Scientist: This site on a HIT domain-containing protein from the TACK group mixes hydrophobic side chains with charges and exposed loop backbone. How does a binder cover the greasy parts while satisfying the polar ones?

The target is MSDNCIFCKIVQKKAPASIVYEDKQTMAFMSIQPITLGHTLVIPKNHYENIYEICEEEIGYLYKIVKKITHSIKESFGTDGIRIIQNNGRIAGQVIFHMHVHIIPMKTENQWRHPKNRDAKMLDQDAERIKHLIS

The starting minibinder is SVAGLDTTKAEDRAKIRKRNKEYLDLYYDSMEQDLVKNHGYSKKEAKKIKDTMYKEQAKEWEYALQEDAREKEARQ

A model of the two together, with the target as the first chain:
Amino acid sequence: MSDNCIFCKIVQKKAPASIVYEDKQTMAFMSIQPITLGHTLVIPKNHYENIYEICEEEIGYLYKIVKKITHSIKESFGTDGIRIIQNNGRIAGQVIFHMHVHIIPMKTENQWRHPKNRDAKMLDQDAERIKHLIS
Amino acid sequence: SVAGLDTTKAEDRAKIRKRNKEYLDLYYDSMEQDLVKNHGYSKKEAKKIKDTMYKEQAKEWEYALQEDAREKEARQ
């Protein structure tokens, strides 16, 4: 657990997030900088900076949850495809150094809503859509 | 959660603005501190990254709130 890590603060409920899913090891919440509608982050609750620090068992479990959330996102937003990205290191574009998996719904047409204009209210609404379809 | 608040009401907009500010302040202050303390960024570099991103996003989130209110009033 890192005192300066915003994702650790979210896990500890010391910072706000639009939470999609939570269990003992994992949390998922909406990206505050969505590339597309439904852009979701999935993180281990334990603080691992990148793919090199997390053990095989925990990354395996993390990706079980990624799969579960991906199904709900596909159903919630009617996507044509989903990009899954995990960045490791500053050069690869990592800015938050707590390992996180991006689930990014993609569309082939201009049904693109303005994703960067999704404030806390809209992100909470997005999270509720995804959450309700997980179970 | 502010998902159910009505953006056409001033009281609800104030609650949403407070949550928007809380989101952005905590996110970007923590990011700035972590970059300097743990990841080799200079104070000047980290501050520039944070201030640039924060200003742009705060503006976009306020616009989103106002646009949602305008759209809802137009439909009613």
């Amino acid at each position: 657990m890192s005192d300066n890590c915003i994702f650790c603060k979210i896990v500890q409920k010391k910072a706000p997030a639009s939470i999609v899913y939570e269990d003992k090891q994992t949390m998922a919440f909406m990206s505050i900088q969505p590339i597309t509608l439904g852009h979701t982050l999935v993180i281990p609750k334990n603080h691992y900076e990148n793919i090199y620090e997390i053990c095989e068992e925990e990354i395996g479990y993390l990706y079980k949850i990624v799969k579960k959330i991906t199904h709900s996102i596909k159903e919630s937003f009617g996507t044509d495809g989903i990009r899954i990205i995990q960045n490791n290191g500053r050069i690869a574009g990592q800015v938050i150094f707590h390992m996180h998996v991006h689930i990014i719904p993609m569309k082939t047409e201009n049904q693109w809503r303005h994703p960067k204009n999704r404030d806390a209210k809209m992100l909470d609404q997005d999270a509720e859509r995804i959450k309700h379809l997980i179970s | 959660s502010v998902a159910g608040l009505d953006t056409t009401k001033a009281e609800d907009r104030a609650k949403i603005r407070k949550r928007n500010k809380e989101y952005l302040d905590l996110y970007y202050d923590s990011m700035e501190q972590d970059l300097v303390k743990n990841h080799g960024y200079s104070k000047k570099e980290a501050k520039k990254i944070k201030d640039t991103m924060y200003k742009e996003q705060a503006k976009e989130w306020e616009y989103a709130l106002q646009e949602d209110a305008r759209e809802k009033e137009a439909r009613q």

Colleague: We can compare each binder mutant with the parent sequence, the best design so far. All structures and binding changes here are computed predictions, unconfirmed by measurement.

Scientist: Trp61, in the binder's second helix, lies against target Ile32, Arg118, Asp119, Ala120 and Leu123, and hydrogen-bonds to Arg118's backbone. Does W61R tighten or loosen the modelled complex?

Colleague: It loosens it greatly, leaving no reliable predicted pose. Arginine probably cannot replace the broad indole surface.

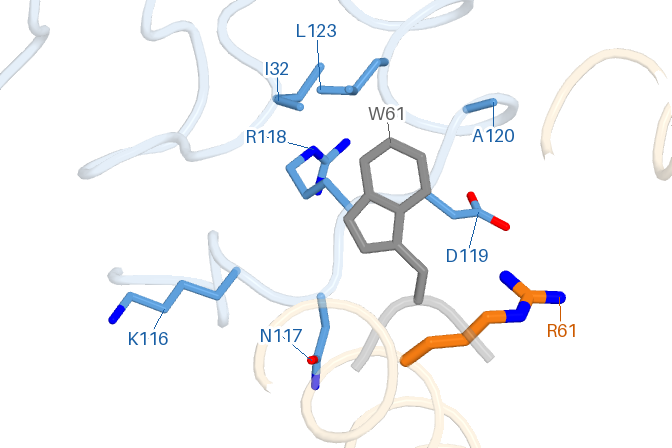
W61R is overlaid on the parent pose, old side chain gray and new orange, with target residues including Ile32 and Arg118 blue. Throughout, dashed lines are the polar contacts of just the one model drawn; only those that persist from model to model count as bonds in the text.

Scientist: Asn20, in the binder's first helix, hydrogen-bonds to target Asp119 and Ala120's backbone. Should N20Q go into affinity maturation?

Colleague: No; predicted binding falls sharply. Gln20 loses both bonds and only grazes Asp119, suggesting that the extra methylene misplaces the amide.

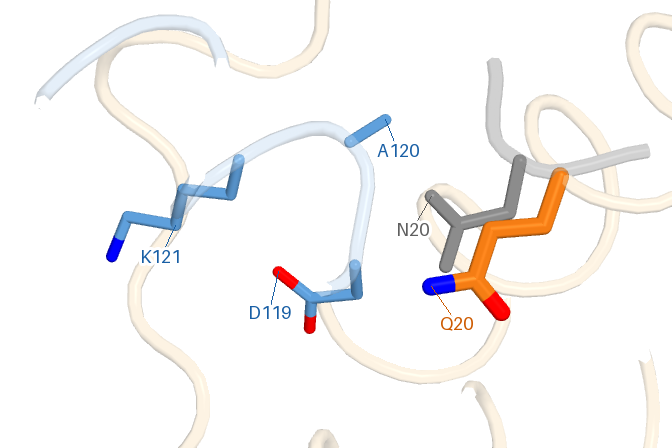
N20Q is shown beside target Asp119 and Ala120.

Scientist: Binder Ala3 contacts target Asp124 and Gln125, Arg19 forms a salt bridge with target Asp124, and Glu60 brushes target Asn117. With Trp61 changing too, does A3L/R19G/E60M/W61F push affinity up or down?

Colleague: Far down in the prediction, with no dependable pose. Losing the salt bridge and indole hydrogen bond may contribute, but their effects are inseparable.

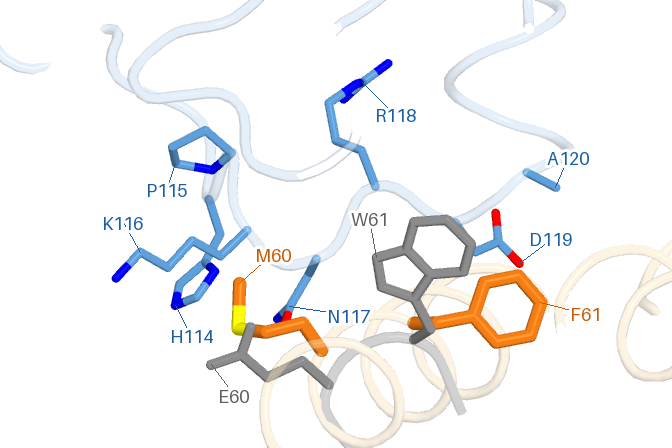
W61F and E60M are overlaid on the parent pose near target Asn117 and Arg118.

Scientist: Binder Val2 rests on target Ala120 and Lys121, Ser30 contacts target Ile6 and Lys9, and Lys37 skims target Asn4. What does V2Q/R19H/S30W/K37Y, which also replaces the salt-bridging arginine, do to the complex?

Colleague: The modelled complex is much looser, its arrangement uncertain. Tryptophan might crowd the serine's space, though any of these mutations could contribute.

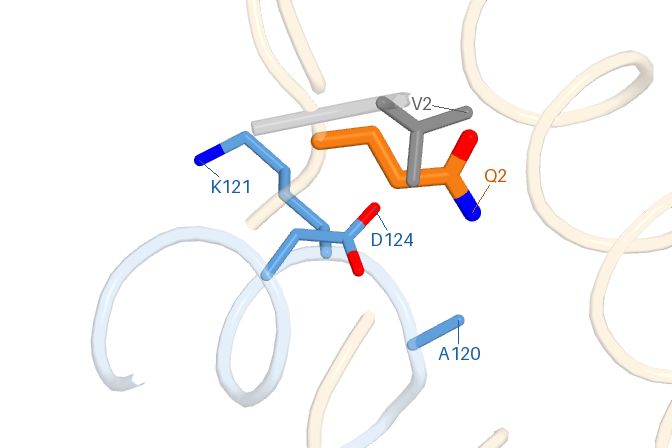
V2Q is overlaid on the parent pose beside target Ala120, Lys121 and Asp124.

Scientist: Binder Thr7 touches target Lys121, Tyr27 covers target Ile6, Ile32 and Ile96, Tyr41 hydrogen-bonds to target Arg90, and Tyr63 grazes target Asn117. Is T7K/Y27A/Y41A/Y63R worth carrying forward?

Colleague: No; expected binding is far weaker, and no clear pose emerges. Stripping aromatic cover from the isoleucines is one possible cause.

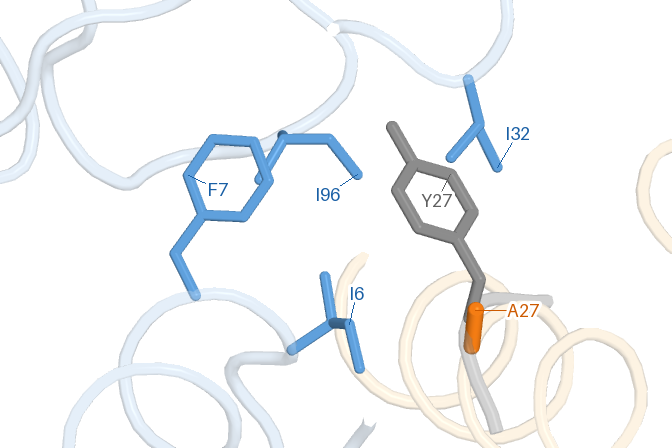
Y27A is overlaid on the parent pose among target Ile6, Ile32 and Ile96.

Scientist: Binder Met31 sits against target Val95 and Ile96. Which way does affinity move with Y27I/S30F/M31W/W61G, which also replaces the Tyr27, Ser30 and Trp61 contacts?

Colleague: Steeply down, by prediction, without a trustworthy pose. Glycine removes the whole indole, and the enlarged first-helix residues may also clash.

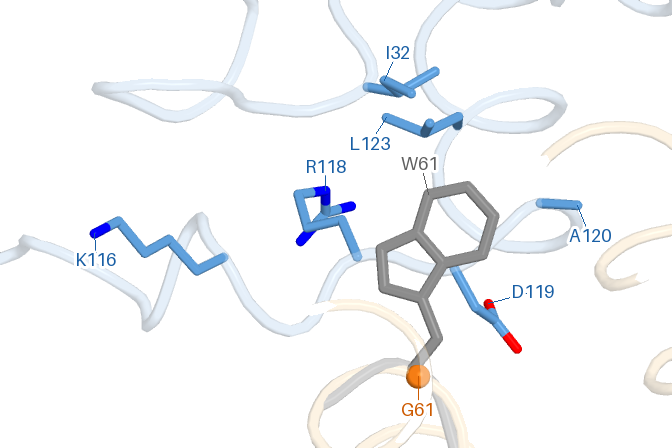
W61G is overlaid on the parent pose near target Ile32, Arg118 and Leu123.

Scientist: Binder Gln33 touches and hydrogen-bonds to target Asn4. Does Q33R tighten or loosen the complex?

Colleague: Neither; modelled binding is about unchanged. Arg33 gives up Asn4 and approaches the target's positive Lys9, so the original bond seems dispensable.

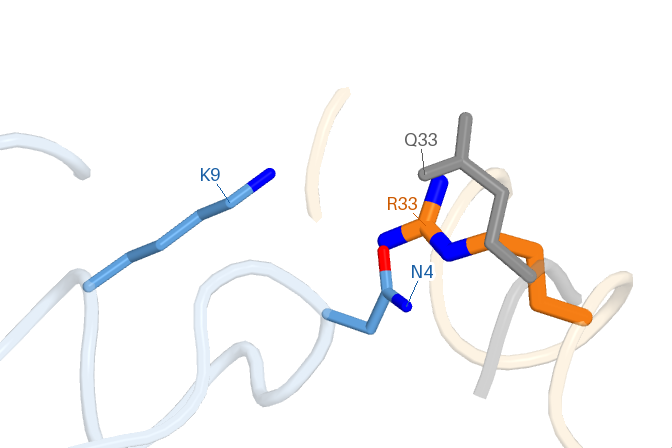
Q33R is shown with target Asn4 and Lys9.

Scientist: Binder Ser1 skims target Asp124, and Ala64 nestles against target Asn117 and Met122. Should S1N/A3G/K37E/A64N, which also revisits Ala3 and Lys37, go forward?

Colleague: No; predicted binding drops heavily and the pose is unreliable. Asparagine may crowd position 64, or glycine may slacken the binder's N-terminal loop.

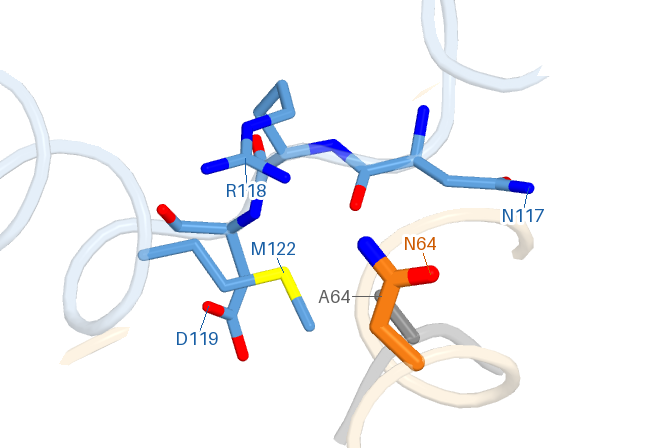
A64N is shown near target Asn117 and Met122.

Scientist: Back at binder Asn20, with its bonds to target Asp119 and Ala120, what is your opinion of N20A?

Colleague: Computed affinity goes far down. Ala20 scarcely reaches Ala120, which also loses contact with binder Val2 and Arg19. Alongside N20Q, this suggests that both polarity and length matter.

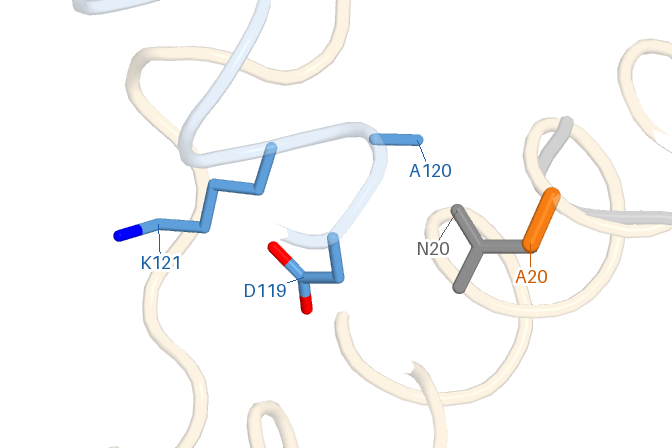
N20A is shown beside target Asp119 and Ala120.

Scientist: Binder Asp68 forms a salt bridge with target Lys121. Is the complex tighter or looser with D68W?

Colleague: Looser, in the model. Trp68 lies against target Lys121, Met122 and Gln125, but that packing apparently fails to repay the lost charge pair.

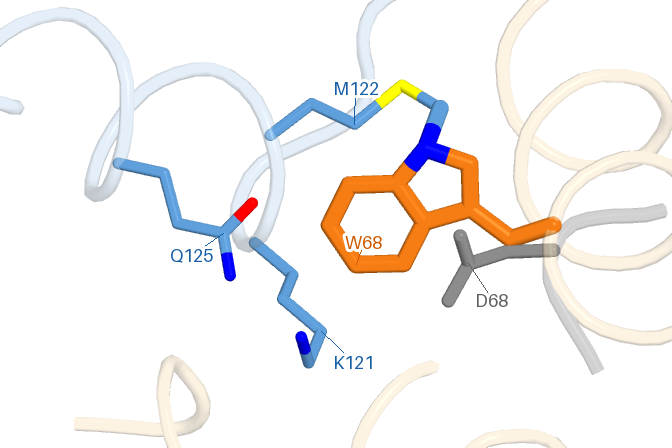
D68W is shown with target Lys121, Met122 and Gln125.

Scientist: Leu26, in the binder's first helix, leans on target Ala15. Does L26A belong in the maturation round?

Colleague: Yes; predicted binding improves, and this becomes the parent sequence. Ala26 only brushes target Ile6, Ala15 and Pro16. Binder Tyr23 gains a hydrogen bond to target Asp124, Tyr27 trades target Ile6 for Gln33, and His39 trades target Phe97 for Arg90. The smaller side chain may let the helix settle differently.

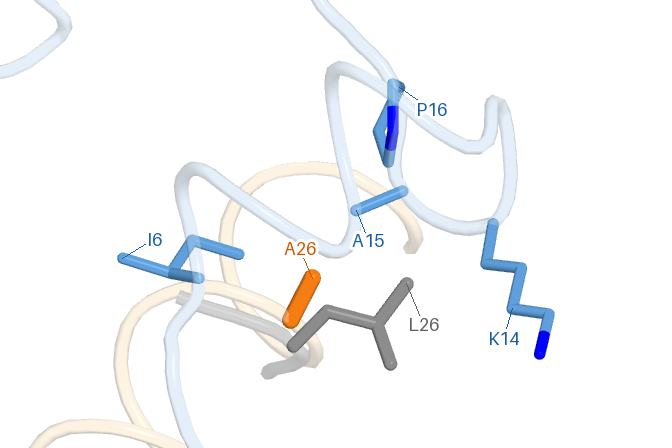
L26A is shown near target Ile6, Ala15 and Pro16.

Scientist: Binder Glu60 now hydrogen-bonds through its backbone to target Asn117. Does E60S raise or lower affinity?

Colleague: Neither appreciably, by prediction, so glutamate stays. Ser60 bonds to target Asn117 and the backbones of Lys116 and Asn117, yet the extra contacts bring no evident gain.

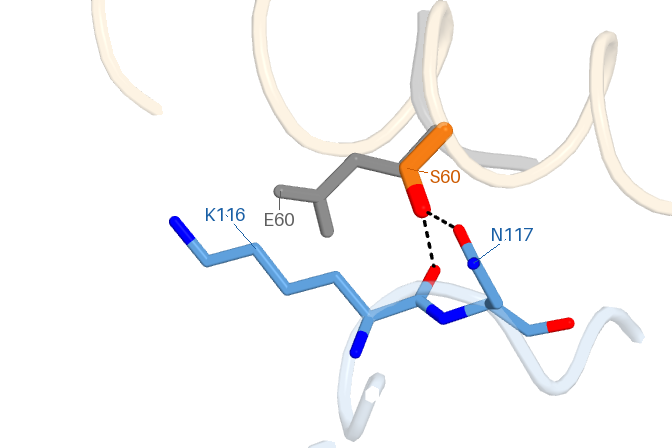
E60S is shown beside target Lys116 and Asn117.

Scientist: Binder Val2 now touches target Lys121, while its backbone bonds to target Asp124. Does V2Q alone tighten or loosen things?

Colleague: It loosens the modelled complex. The backbone bond survives, but the Lys121 packing goes, as does binder Tyr23's bond to Asp124. A hydrophobic side chain probably suits lysine's hydrocarbon stem better.

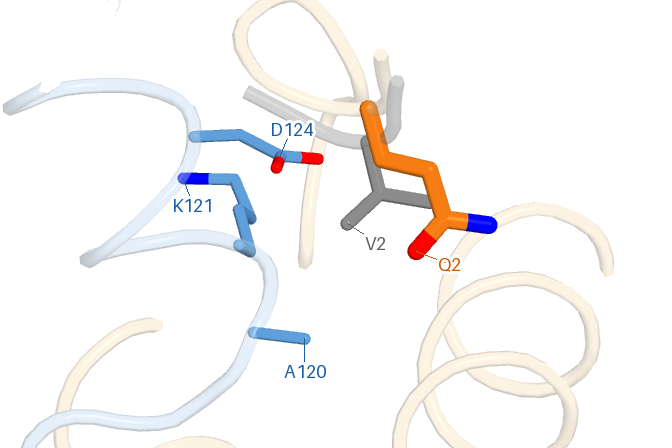
V2Q is shown with target Ala120, Lys121 and Asp124.

Scientist: Binder Tyr27 lies on target Ile32 and Gln33, Gln57 hydrogen-bonds to both, and Asp34 grazes target Val95 and Phe97. With Val2 changing too, should V2L/Y27F/D34E/Q57H advance?

Colleague: Yes; it boosts predicted binding and becomes the parent sequence. Leu2 covers target Ala120 and Lys121, while Phe27 keeps the tyrosine's partners. Glu34 reaches target Ile96 and bonds to Phe97's backbone, and His57 keeps the bond to target Ile32's backbone while adding packing. Longer reach at positions 2 and 34 may help, but no mutation earns individual credit. The gain comes despite binder Arg19 losing its salt bridge.

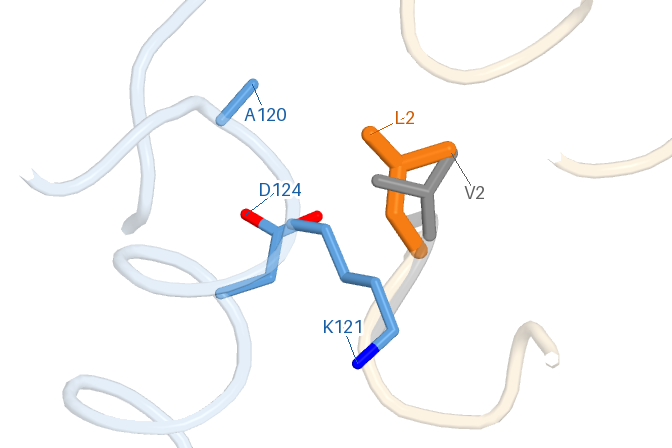
V2L is shown with target Ala120, Lys121 and Asp124.

Scientist: Binder Asn20 still bonds to target Asp119 and Ala120. Does N20I send affinity up or down?

Colleague: Far down, in the computation, with no credible pose. Isoleucine is similar in size but its side chain cannot hydrogen-bond, which likely explains the loss.

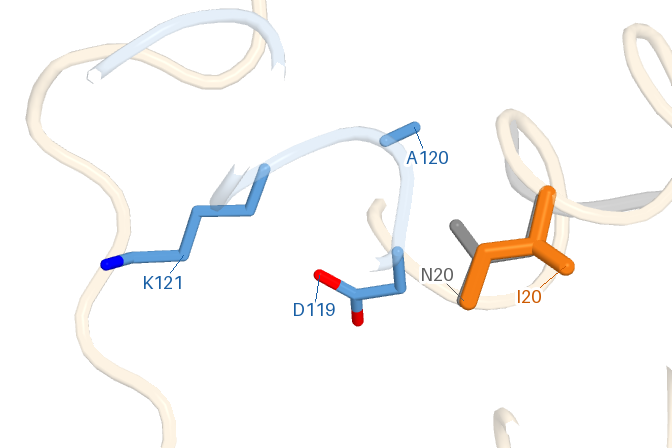
N20I is overlaid on the parent pose beside target Asp119 and Ala120.

Scientist: Binder Leu5 and Lys72 lie near target Lys121, Leu24 skims target Ile32, and Ala64 still meets target Asn117 and Met122. Does L5V/L24V/A64I/K72A tighten or loosen the complex?

Colleague: The modelled complex is far looser, its geometry unresolved. This mutant and the one containing A64N both enlarge Ala64, hinting at limited room, though neither isolates it.

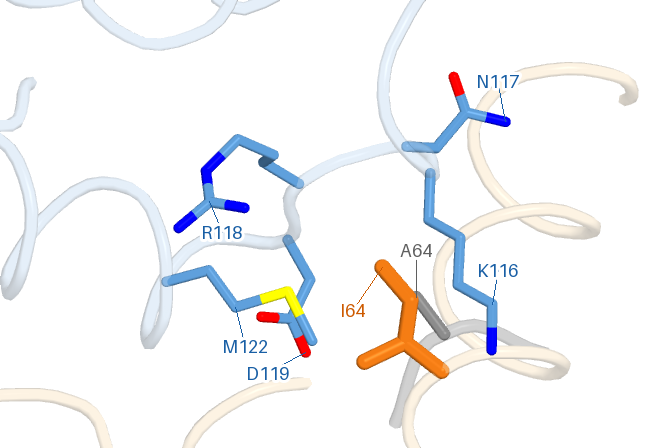
A64I is overlaid on the parent pose near target Asn117 and Met122.

Scientist: Binder Gln33 now simply rests against target Asn4. Should Q33L be included?

Colleague: It is optional; predicted binding hardly moves, and glutamine stays. Leu33 keeps that contact, and with arginine also tolerated, the position appears permissive.

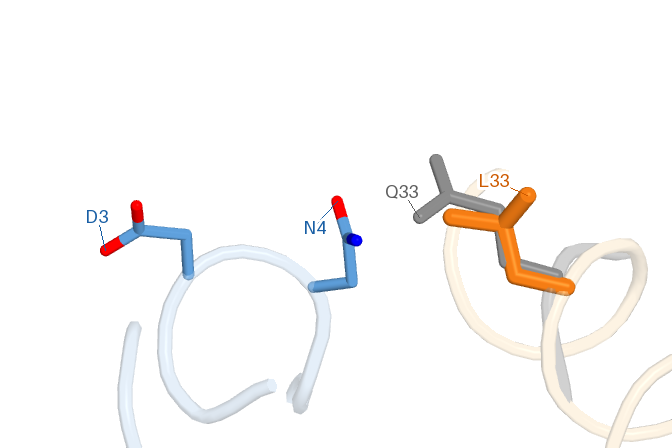
Q33L is shown beside target Asp3 and Asn4.

Scientist: Binder Trp61 still sits between target Ile32 and the Arg118 to Leu123 stretch. Which way does W61R push affinity in this parent sequence?

Colleague: Far down again, by prediction, with no reliable pose. The gains elsewhere apparently cannot compensate for the indole.

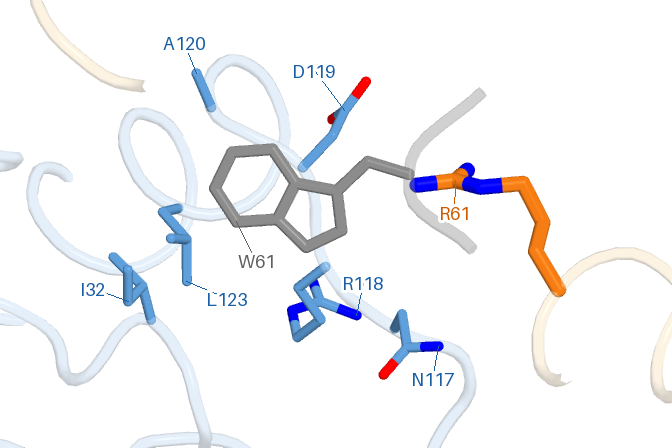
W61R is overlaid on the parent pose near target Ile32, Arg118 and Leu123.

Scientist: Which design is best overall?

Colleague: The one carrying V2L/L26A/Y27F/D34E/Q57H, predicted to bind far better than the start, with a confidently modelled interface.

Its sequence is SLAGLDTTKAEDRAKIRKRNKEYLDAFYDSMEQELVKNHGYSKKEAKKIKDTMYKEHAKEWEYALQEDAREKEARQ

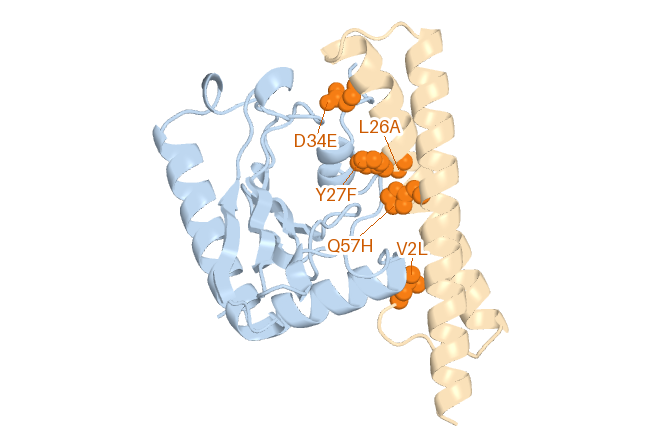
The final complex shows the target pale blue, the binder pale orange and side chains differing from the start as orange spheres.

Scientist: What does this target want from a binder?

Colleague: The predictions favor two anchors: Trp61, a broad ring that covers target Ile32 and bonds to Arg118's backbone, and Asn20, a short amide bonding to target Asp119 and Ala120. Binder Tyr23 also contacts target Pro16 through Ser18, though no mutant tests it. Around these, they favor a hydrophobic residue at position 2, alanine over leucine at 26, and aspartate over tryptophan at 68. Leu2, Phe27, Glu34 and His57 are supported as a group, while positions 33 and 60 tolerate the substitutions tried.

They argue against replacing either anchor and, more tentatively, against enlarging Ala64 or removing the ring at 27. Extra contacts alone do not ensure better predicted binding, and trimming a side chain can do more than adding bulk.